The target is a type II toxin-antitoxin system VapC family toxin from Synechococcus elongatus.

Target sequence: MIQLLIDTHILVWYLQADHHLDAKTAELLEDTRYDLNVSIVSIWEMAIKSGLGKLSLTIEFKDLKDLLGRLSIAVLPVEFEDIHEYLNLPFFNDHRDPFDRMLIAQSMRRSLRIVSNDSSFDLYNVDRIWI

Starting nanobody, numbered sequentially along its chain: QVQLVESGGGLVQAGGSLRLSCAASGLSSEDSSRGWFRQAPGKEREFVAAISIVGRTYYADSVKGRFTISRDNSKNTQYLQMNSLKPEDTAVYYCAARLGRPRGPLFEFDYWGQGTQVTVSS

A model of the two together, with the target as the first chain:
Amino acid sequence: MIQLLIDTHILVWYLQADHHLDAKTAELLEDTRYDLNVSIVSIWEMAIKSGLGKLSLTIEFKDLKDLLGRLSIAVLPVEFEDIHEYLNLPFFNDHRDPFDRMLIAQSMRRSLRIVSNDSSFDLYNVDRIWI
Amino acid sequence: QVQLVESGGGLVQAGGSLRLSCAASGLSSEDSSRGWFRQAPGKEREFVAAISIVGRTYYADSVKGRFTISRDNSKNTQYLQMNSLKPEDTAVYYCAARLGRPRGPLFEFDYWGQGTQVTVSS
Repeated sequence: MIQLLIDTHILVWYLQADHHLDAKTAELLEDTRYDLNVSIVSIWEMAIKSGLGKLSLTIEFKDLKDLLGRLSIAVLPVEFEDIHEYLNLPFFNDHRDPFDRMLIAQSMRRSLRIVSNDSSFDLYNVDRIWI
Repeated sequence: QVQLVESGGGLVQAGGSLRLSCAASGLSSEDSSRGWFRQAPGKEREFVAAISIVGRTYYADSVKGRFTISRDNSKNTQYLQMNSLKPEDTAVYYCAARLGRPRGPLFEFDYWGQGTQVTVSS
């Protein structure tokens, strides 16, 4: 089974049936031959942005855990080894987004392929999927 | 016991419209994805449309723009609105369902109805 890590914005688009997520990428995420994962830090990022009024969720945040379960999307904890990988990530172009850096670290440490439209991830040794 | 029962099939002239319905029982509406497939005589069953538990819709290229899948969770029922019908759309249409996401290679389903005939005359 190929293990996928879903970027925060991709997860939001998928859950809300947002047309910003291209149909081919959505079909990939519907294919149960792939194991879908999201990082707990993406959930935290969603909570922060929603509380600041920077993200408008159509679902109640309290229902998110059950929805992820119904979709068979696993929530990955942050482990010490992920943090160690994070510490060793180089900085490019003064980029400091801790959420993206943790996703990169978890992708590298756990050998996950990342689903994201952000080409800046290609600066790192990650396997990025965007169709 | 999961049961899916199609209705609304029949004979229609080319260019016409039909609406198919599929009532489900024994399966949670909110927790299941739904699909429509069709099988013409002498051909393999082919994907037509699907709708996920979050409401995202998917269509085969041959029906895109002409067919619309929808669902009513309160009635545990899915629909296929078929417009601008062509003789090539003649087939037995099957509704399908699965708990959670559809399965690969694309839109595999676990539960199936017995089918309803749609015949489009020229």

Every structure and change in binding described here is computed rather than measured.

## Candidate 1

Problem: Is the binder weaker or stronger with R56W in CDR2?

Solution: Stronger, by prediction. Arg56 hydrogen-bonds to the target backbone at Trp13, Asp18 and Leu21. Trp56 bonds to the backbone of the target's Tyr14 instead, keeps the packing against Ala17, Leu21 and Ala26, and extends it to Tyr14, Asp18 and His19. The binder's Val54 also gains contact with Tyr14. The broad indole probably covers this patch better than a flexible arginine. This becomes the baseline.

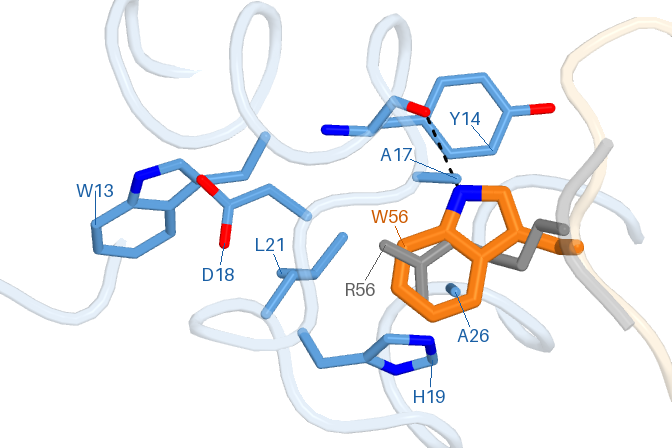
R56W beside target Tyr14, Asp18 and Leu21, with the old side chain gray, the new one orange and target residues blue. Each close-up shows one of several predicted models, with close polar atoms joined by dashes; the discussion ignores those that don't recur across predictions.

## Candidate 2

Problem: Do W56F and the CDR3 replacement P105G bring a gain in affinity?

Solution: No, they reduce predicted affinity. Phe56 lacks the indole NH, so the bond to the target's Tyr14 goes, along with packing against Asp18 and His19. Gly105 gives up proline's contact with target Arg33. Either loss could matter, and neither replacement is kept.

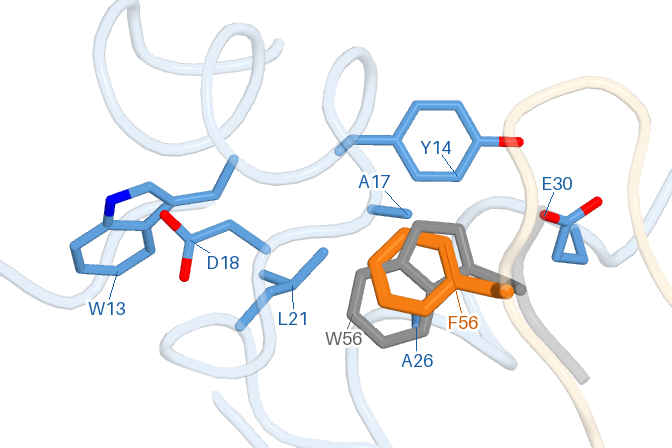
W56F near target Tyr14, Ala17, Asp18 and Leu21.

## Candidate 3

Problem: Is the interaction likely to be reinforced by E30S in CDR1 together with W56F?

Solution: No, it is predicted to be undermined. Binder position 30 bonds to target Arg70 through its backbone, which serine also does. Phe56 shows the same losses as before, making it the likelier cause, although it is not tested alone. The baseline stands.

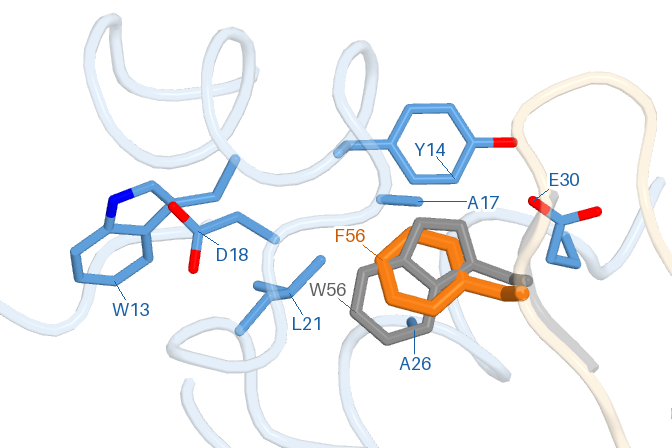
W56F with target Tyr14, Leu21 and Ala26.

## Candidate 4

Problem: Does pairing Y58F in CDR2 with P102L in CDR3 improve binding, or is it a liability?

Solution: It improves modelled binding. Phe58 loses tyrosine's bond to the backbone of target Ala26 but still rests against Glu27 and Glu30. Leu102, which unlike proline has a backbone NH, adds a backbone hydrogen bond to target Glu30. The binder's Arg101 also gains a bond to the backbone of target Tyr34. The credit cannot be divided, and both replacements enter the baseline.

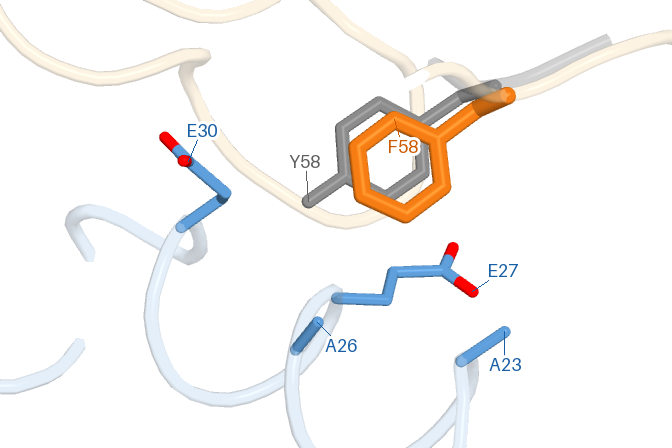
Y58F beside target Ala26, Glu27 and Glu30.

## Candidate 5

Problem: Weaker or stronger: the binder with D31N in CDR1 and I53W in CDR2?

Solution: Far weaker, in the prediction. Neutral Asn31 cannot keep aspartate's salt bridge to target Arg70. Trp53 adds target Leu67 to its contacts with Arg70 and Leu71, but binder Val54 loses Leu15 and Leu67, and binder Glu30 loses its bond to Arg70. Lost charge, excess bulk or both may be responsible. The pair is dropped.

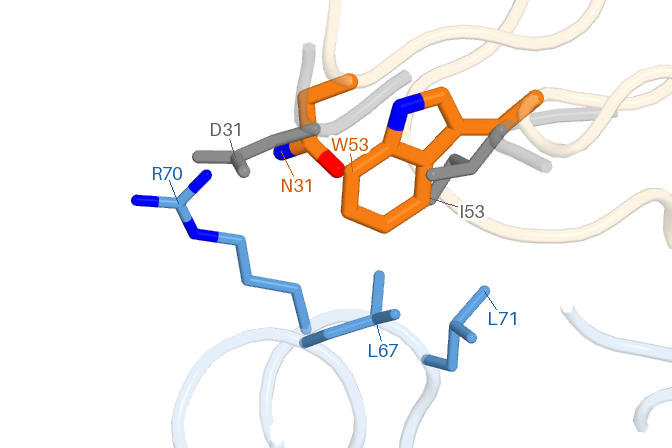
I53W and D31N by target Leu67, Arg70 and Leu71.

## Candidate 6

Problem: Is G104S in CDR3 a gain-of-affinity replacement?

Solution: No, computed affinity is about unchanged. Gly104 only grazes the target, whereas Ser104 bonds to the target backbone at Glu27 and Asp31 and lies against Glu27 and Glu30. These added contacts do not explain the flat result. The baseline keeps glycine.

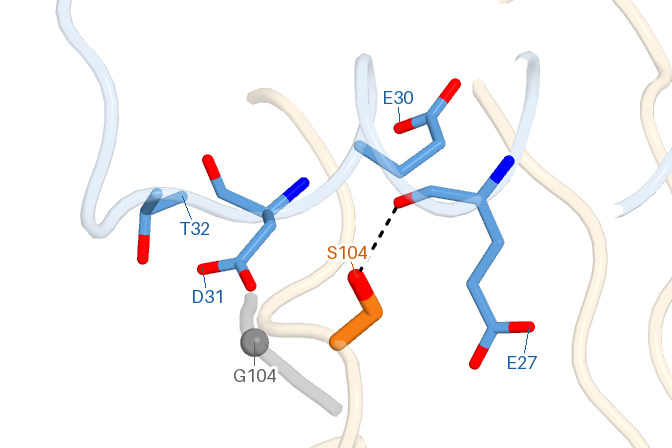
G104S among target Glu27, Glu30, Asp31 and Thr32.

## Candidate 7

Problem: Are S52L and V54L, both in CDR2, likely to reinforce the interaction?

Solution: No, they are expected to undermine it severely. Leu52 cannot make serine's hydrogen bond to target Glu30. Leu54 reaches only what valine already does: target Tyr14, Leu15, Leu67 and Leu71. Elsewhere, CDR1 loses some contact with target Arg70, and Trp56 with target Asp18, suggesting that the larger side chains unsettle the fit. Neither is kept.

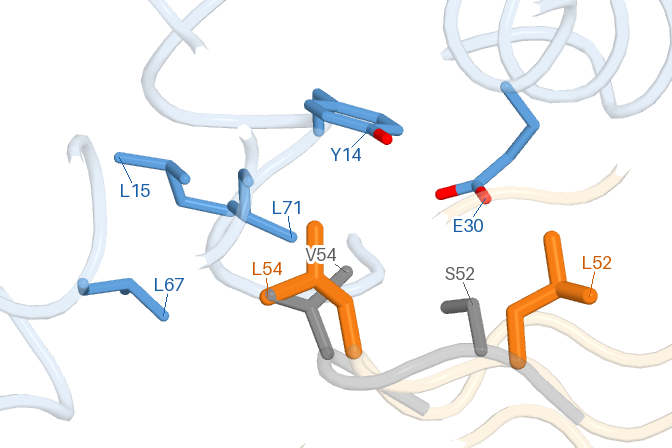
V54L and S52L with target Tyr14, Leu15, Glu30, Leu67 and Leu71.

## Candidate 8

Problem: Does W56S improve binding, or is it a liability?

Solution: It is a large predicted liability. Serine merely brushes target Tyr14 and Ala17, giving up the indole's hydrogen bond and broad packing, and binder Val54 loses target Leu67. This single replacement supports the inference that the patch needs a large side chain. Trp56 stays.

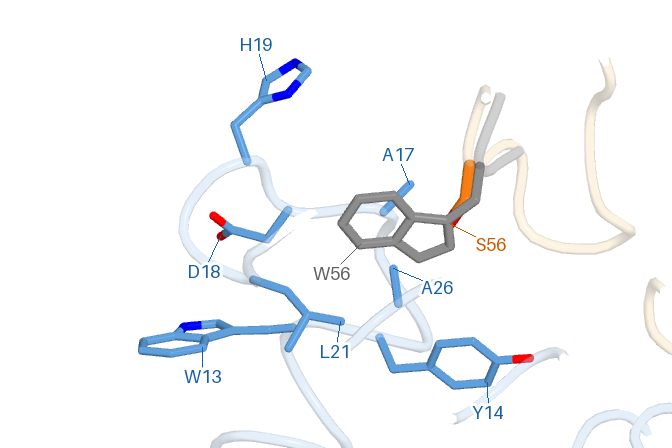
W56S facing target Tyr14, Ala17, His19 and Leu21.

## Candidate 9

Problem: Is the binder weaker or stronger with W56F plus F107L in CDR3?

Solution: Weaker, as modelled. Phe56 again forfeits the bond to target Tyr14 and the packing against Asp18 and His19, while binder Val54 loses target Leu67. Leu107 lacks even phenylalanine's faint contact with target Glu27. Every pairing with W56F falls short, which points toward a preference for tryptophan. The baseline holds.

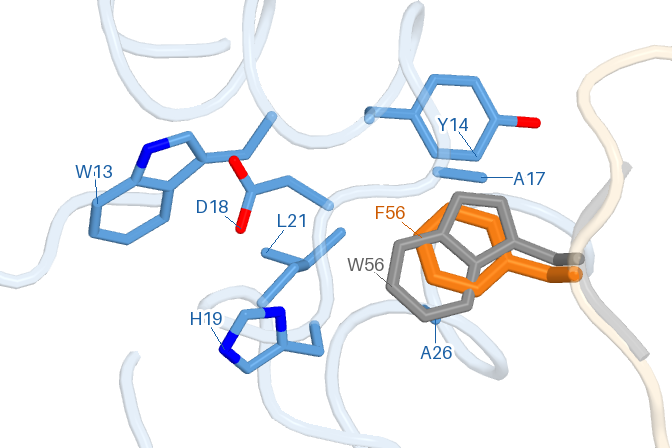
W56F beside target Tyr14, Asp18 and His19.

## Candidate 10

Problem: Do E30Q and L102F bring a gain in affinity?

Solution: No, predicted affinity stays about the same. Gln30 preserves the backbone bond to target Arg70. Phe102 remains against target Glu30 and makes backbone bonds to it and Thr32, but binder Arg101 loses its bond to target Tyr34. Gains and losses may cancel, and neither replacement is adopted.

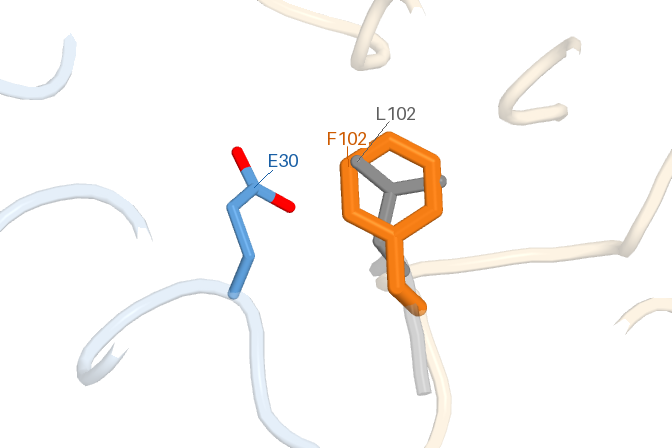
L102F next to target Glu30.

## Candidate 11

Problem: Is the interaction likely to be reinforced by E30D in the binder?

Solution: No, the prediction leaves it much as it is. Asp30 makes the same backbone bond to target Arg70, so side-chain length probably matters little here. The baseline retains glutamate.

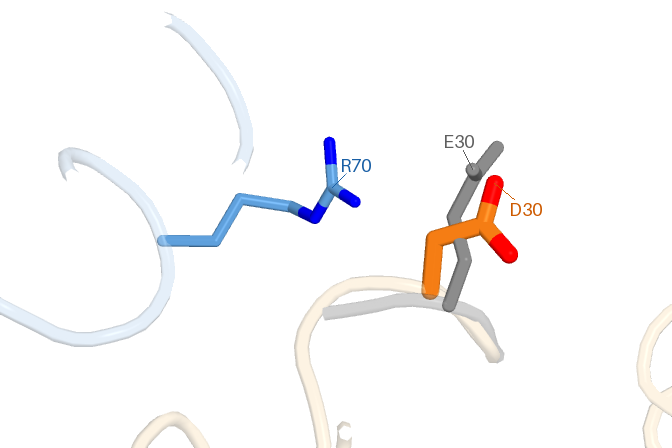
E30D next to target Arg70.

## Candidate 12

Problem: Do R101F and G104L in CDR3 improve binding, or are they a liability?

Solution: They are a major liability for computed binding. Arg101 donates hydrogen bonds to the target backbone at Leu29, Tyr34 and Leu71. Phe101 still lies against target Leu36 and Leu71 but cannot supply those bonds. Leu104 gains packing with target Glu27 and Glu30, while binder Glu30, Val54 and Leu102 all lose contacts. Removing arginine is a plausible cause, though not an isolated one. Both are discarded.

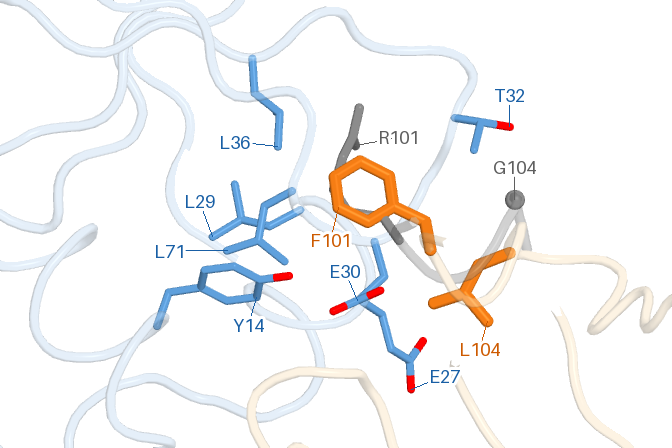
R101F and G104L among target Glu27, Leu29, Glu30, Leu36 and Leu71.

## Candidate 13

Problem: Weaker or stronger: the binder with G104H?

Solution: Neither, by prediction. Histidine settles against target Glu27 and Asp31, whereas glycine hardly engages the target. As with serine, extra contact here seems insufficient by itself. The baseline is unchanged.

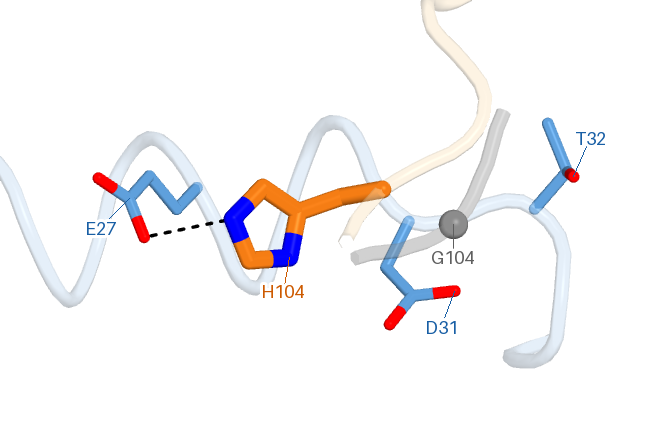
G104H near target Glu27, Asp31 and Thr32.

## Candidate 14

Problem: Is R98K with R101Y, both in CDR3, a gain-of-affinity combination?

Solution: No, it sharply reduces predicted affinity. In the baseline, Arg98 only skims target Thr32, while Arg101 bonds extensively to the target backbone. The altered binder cannot be placed reliably, so its contacts offer no explanation. The result fits a need for Arg101 without proving it, and both arginines stay.

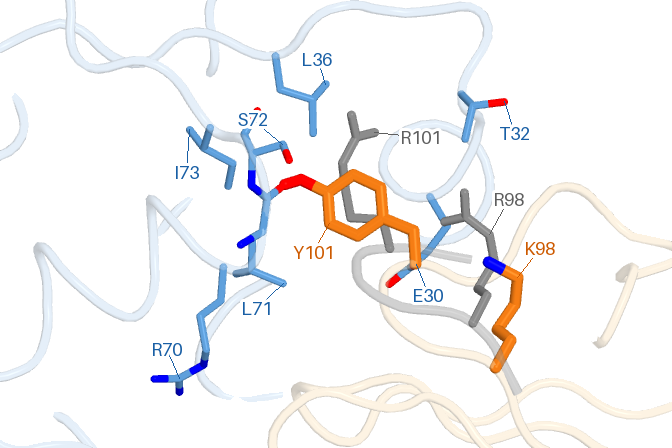
R101Y and R98K with target Glu30, Thr32, Leu36 and Leu71.

## Candidate 15

Problem: Are F58A and L102E likely to reinforce the interaction?

Solution: No, they are predicted to undermine it greatly. Ala58 loses the ring's packing against target Glu27 and Glu30. Glu102 loses leucine's packing and backbone bond with that same Glu30 and scarcely reaches Thr32 and Ser72. Binder Arg101 also lets go of target Tyr34. Lost surface and repulsion from an acidic patch could both contribute. The baseline stands.

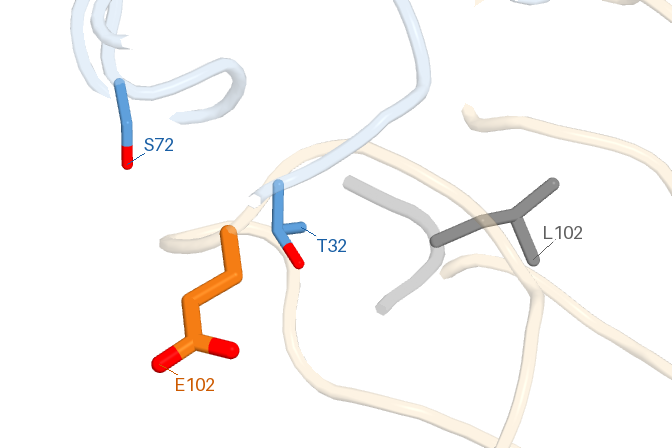
L102E near target Thr32 and Ser72, with the old binder laid onto the new pose.

## Candidate 16

Problem: Does R103S with G104S in CDR3 improve binding, or is it a liability?

Solution: It improves predicted binding. Arg103 and Gly104 make only glancing contact, whereas both serines form backbone-to-backbone bonds with target Glu30. Ser104 also bonds to the target backbone at Glu27 and Asp31. Since G104S alone is neutral, the gain appears to need R103S, either by itself or in combination, perhaps by letting the loop sit closer. Both join the baseline.

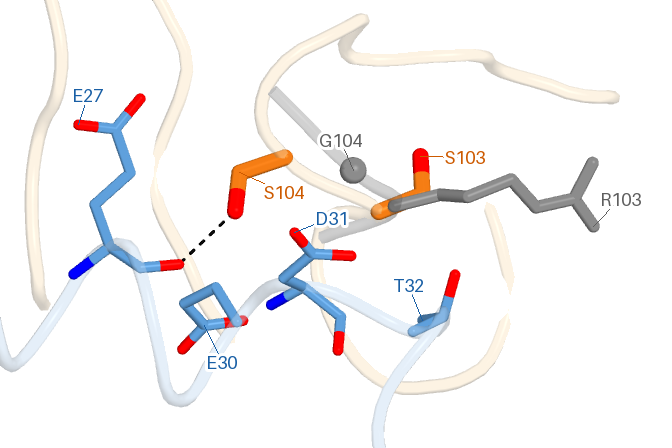
G104S and R103S along target Glu27, Glu30, Asp31 and Thr32.

## Candidate 17

Problem: Is the binder weaker or stronger with S33A in CDR1 and F107Y in CDR3?

Solution: Stronger, as computed. Tyrosine's hydroxyl turns a marginal contact with target Glu27 into a hydrogen bond. Binder Phe58 gains target Ala26, while binder Val54 loses target Leu71. Position 33 has no lasting target contact before or after, so the new bond is the more visible explanation, but an indirect effect of alanine remains possible. Both are carried forward.

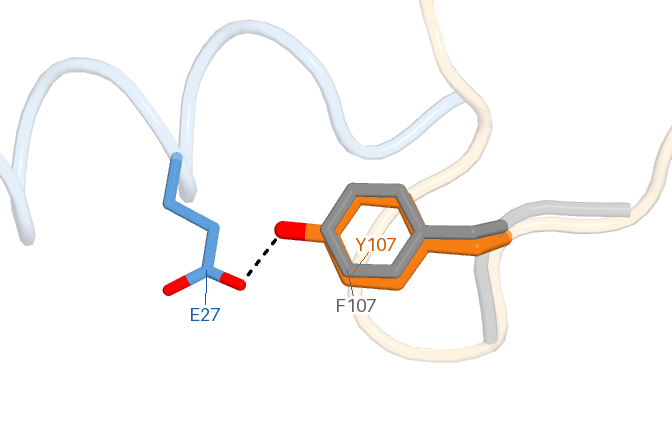
F107Y beside target Glu27.

## Candidate 18

Problem: Do S52P and S104G bring a gain in affinity?

Solution: No, they lower expected affinity. Pro52 touches target Glu30 without serine's hydrogen bond. Gly104 surrenders the bonds to target Glu27, Glu30 and Asp31, and binder Ser103 loses its hold on target Glu30 and Thr32. New backbone bonds from Leu102 and renewed packing of Val54 against target Leu71 apparently do not compensate. Either replacement could be responsible, and neither is kept.

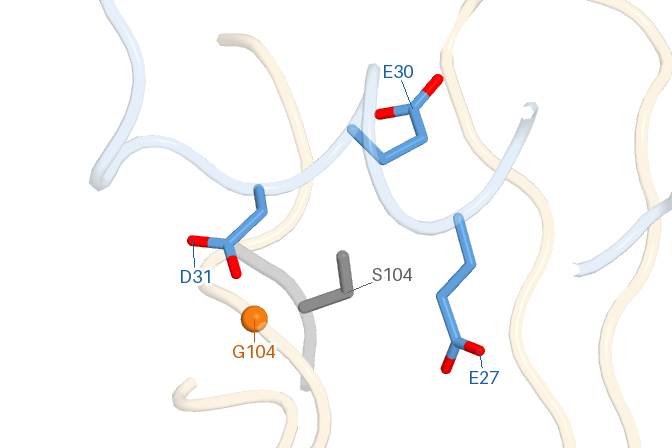
S104G beside target Glu27, Glu30 and Asp31.

## What the target wants

The best design is candidate 17, which carries S33A, R56W, Y58F, P102L, R103S, G104S and F107Y. It is predicted to bind far better than the starting nanobody, with a confidently modelled interface.

Final sequence: QVQLVESGGGLVQAGGSLRLSCAASGLSSEDSARGWFRQAPGKEREFVAAISIVGWTFYADSVKGRFTISRDNSKNTQYLQMNSLKPEDTAVYYCAARLGRLSSPLYEFDYWGQGTQVTVSS

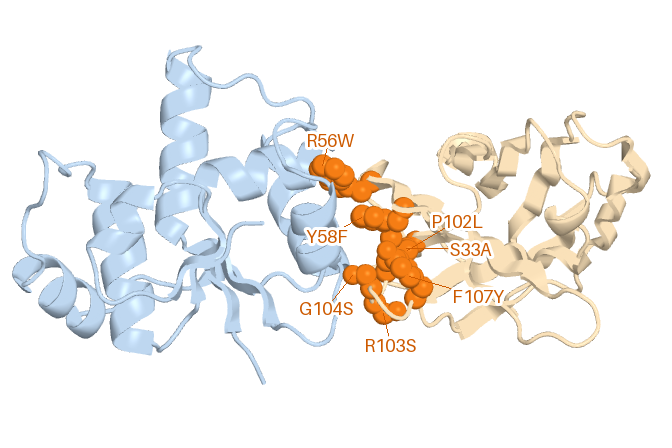
The final complex, with the target pale blue, the binder pale orange and side chains that differ from the start as orange spheres.

In CDR2, the predictions favor tryptophan at 56, the only gain traced to a single replacement, offering both a broad ring and a hydrogen-bond donor near target Tyr14. Around it they favor compact hydrophobic residues at 53 and 54, a serine at 52 that bonds to target Glu30, and an aromatic ring at 58.

In CDR3, they favor Arg101 for bonding to the target backbone, leucine or phenylalanine at 102, paired serines at 103 and 104, and Tyr107 to reach target Glu27. In CDR1, they favor keeping the binder's Asp31 opposite target Arg70, while position 30 acts through its backbone and tolerates similar side chains.

The predictions argue against shrinking 56 or 58, enlarging 52 through 54, neutralizing 31, making 101 aromatic or placing an acid at 102. Apart from the warning about 56, these rest on paired replacements, so each position's own share remains an inference.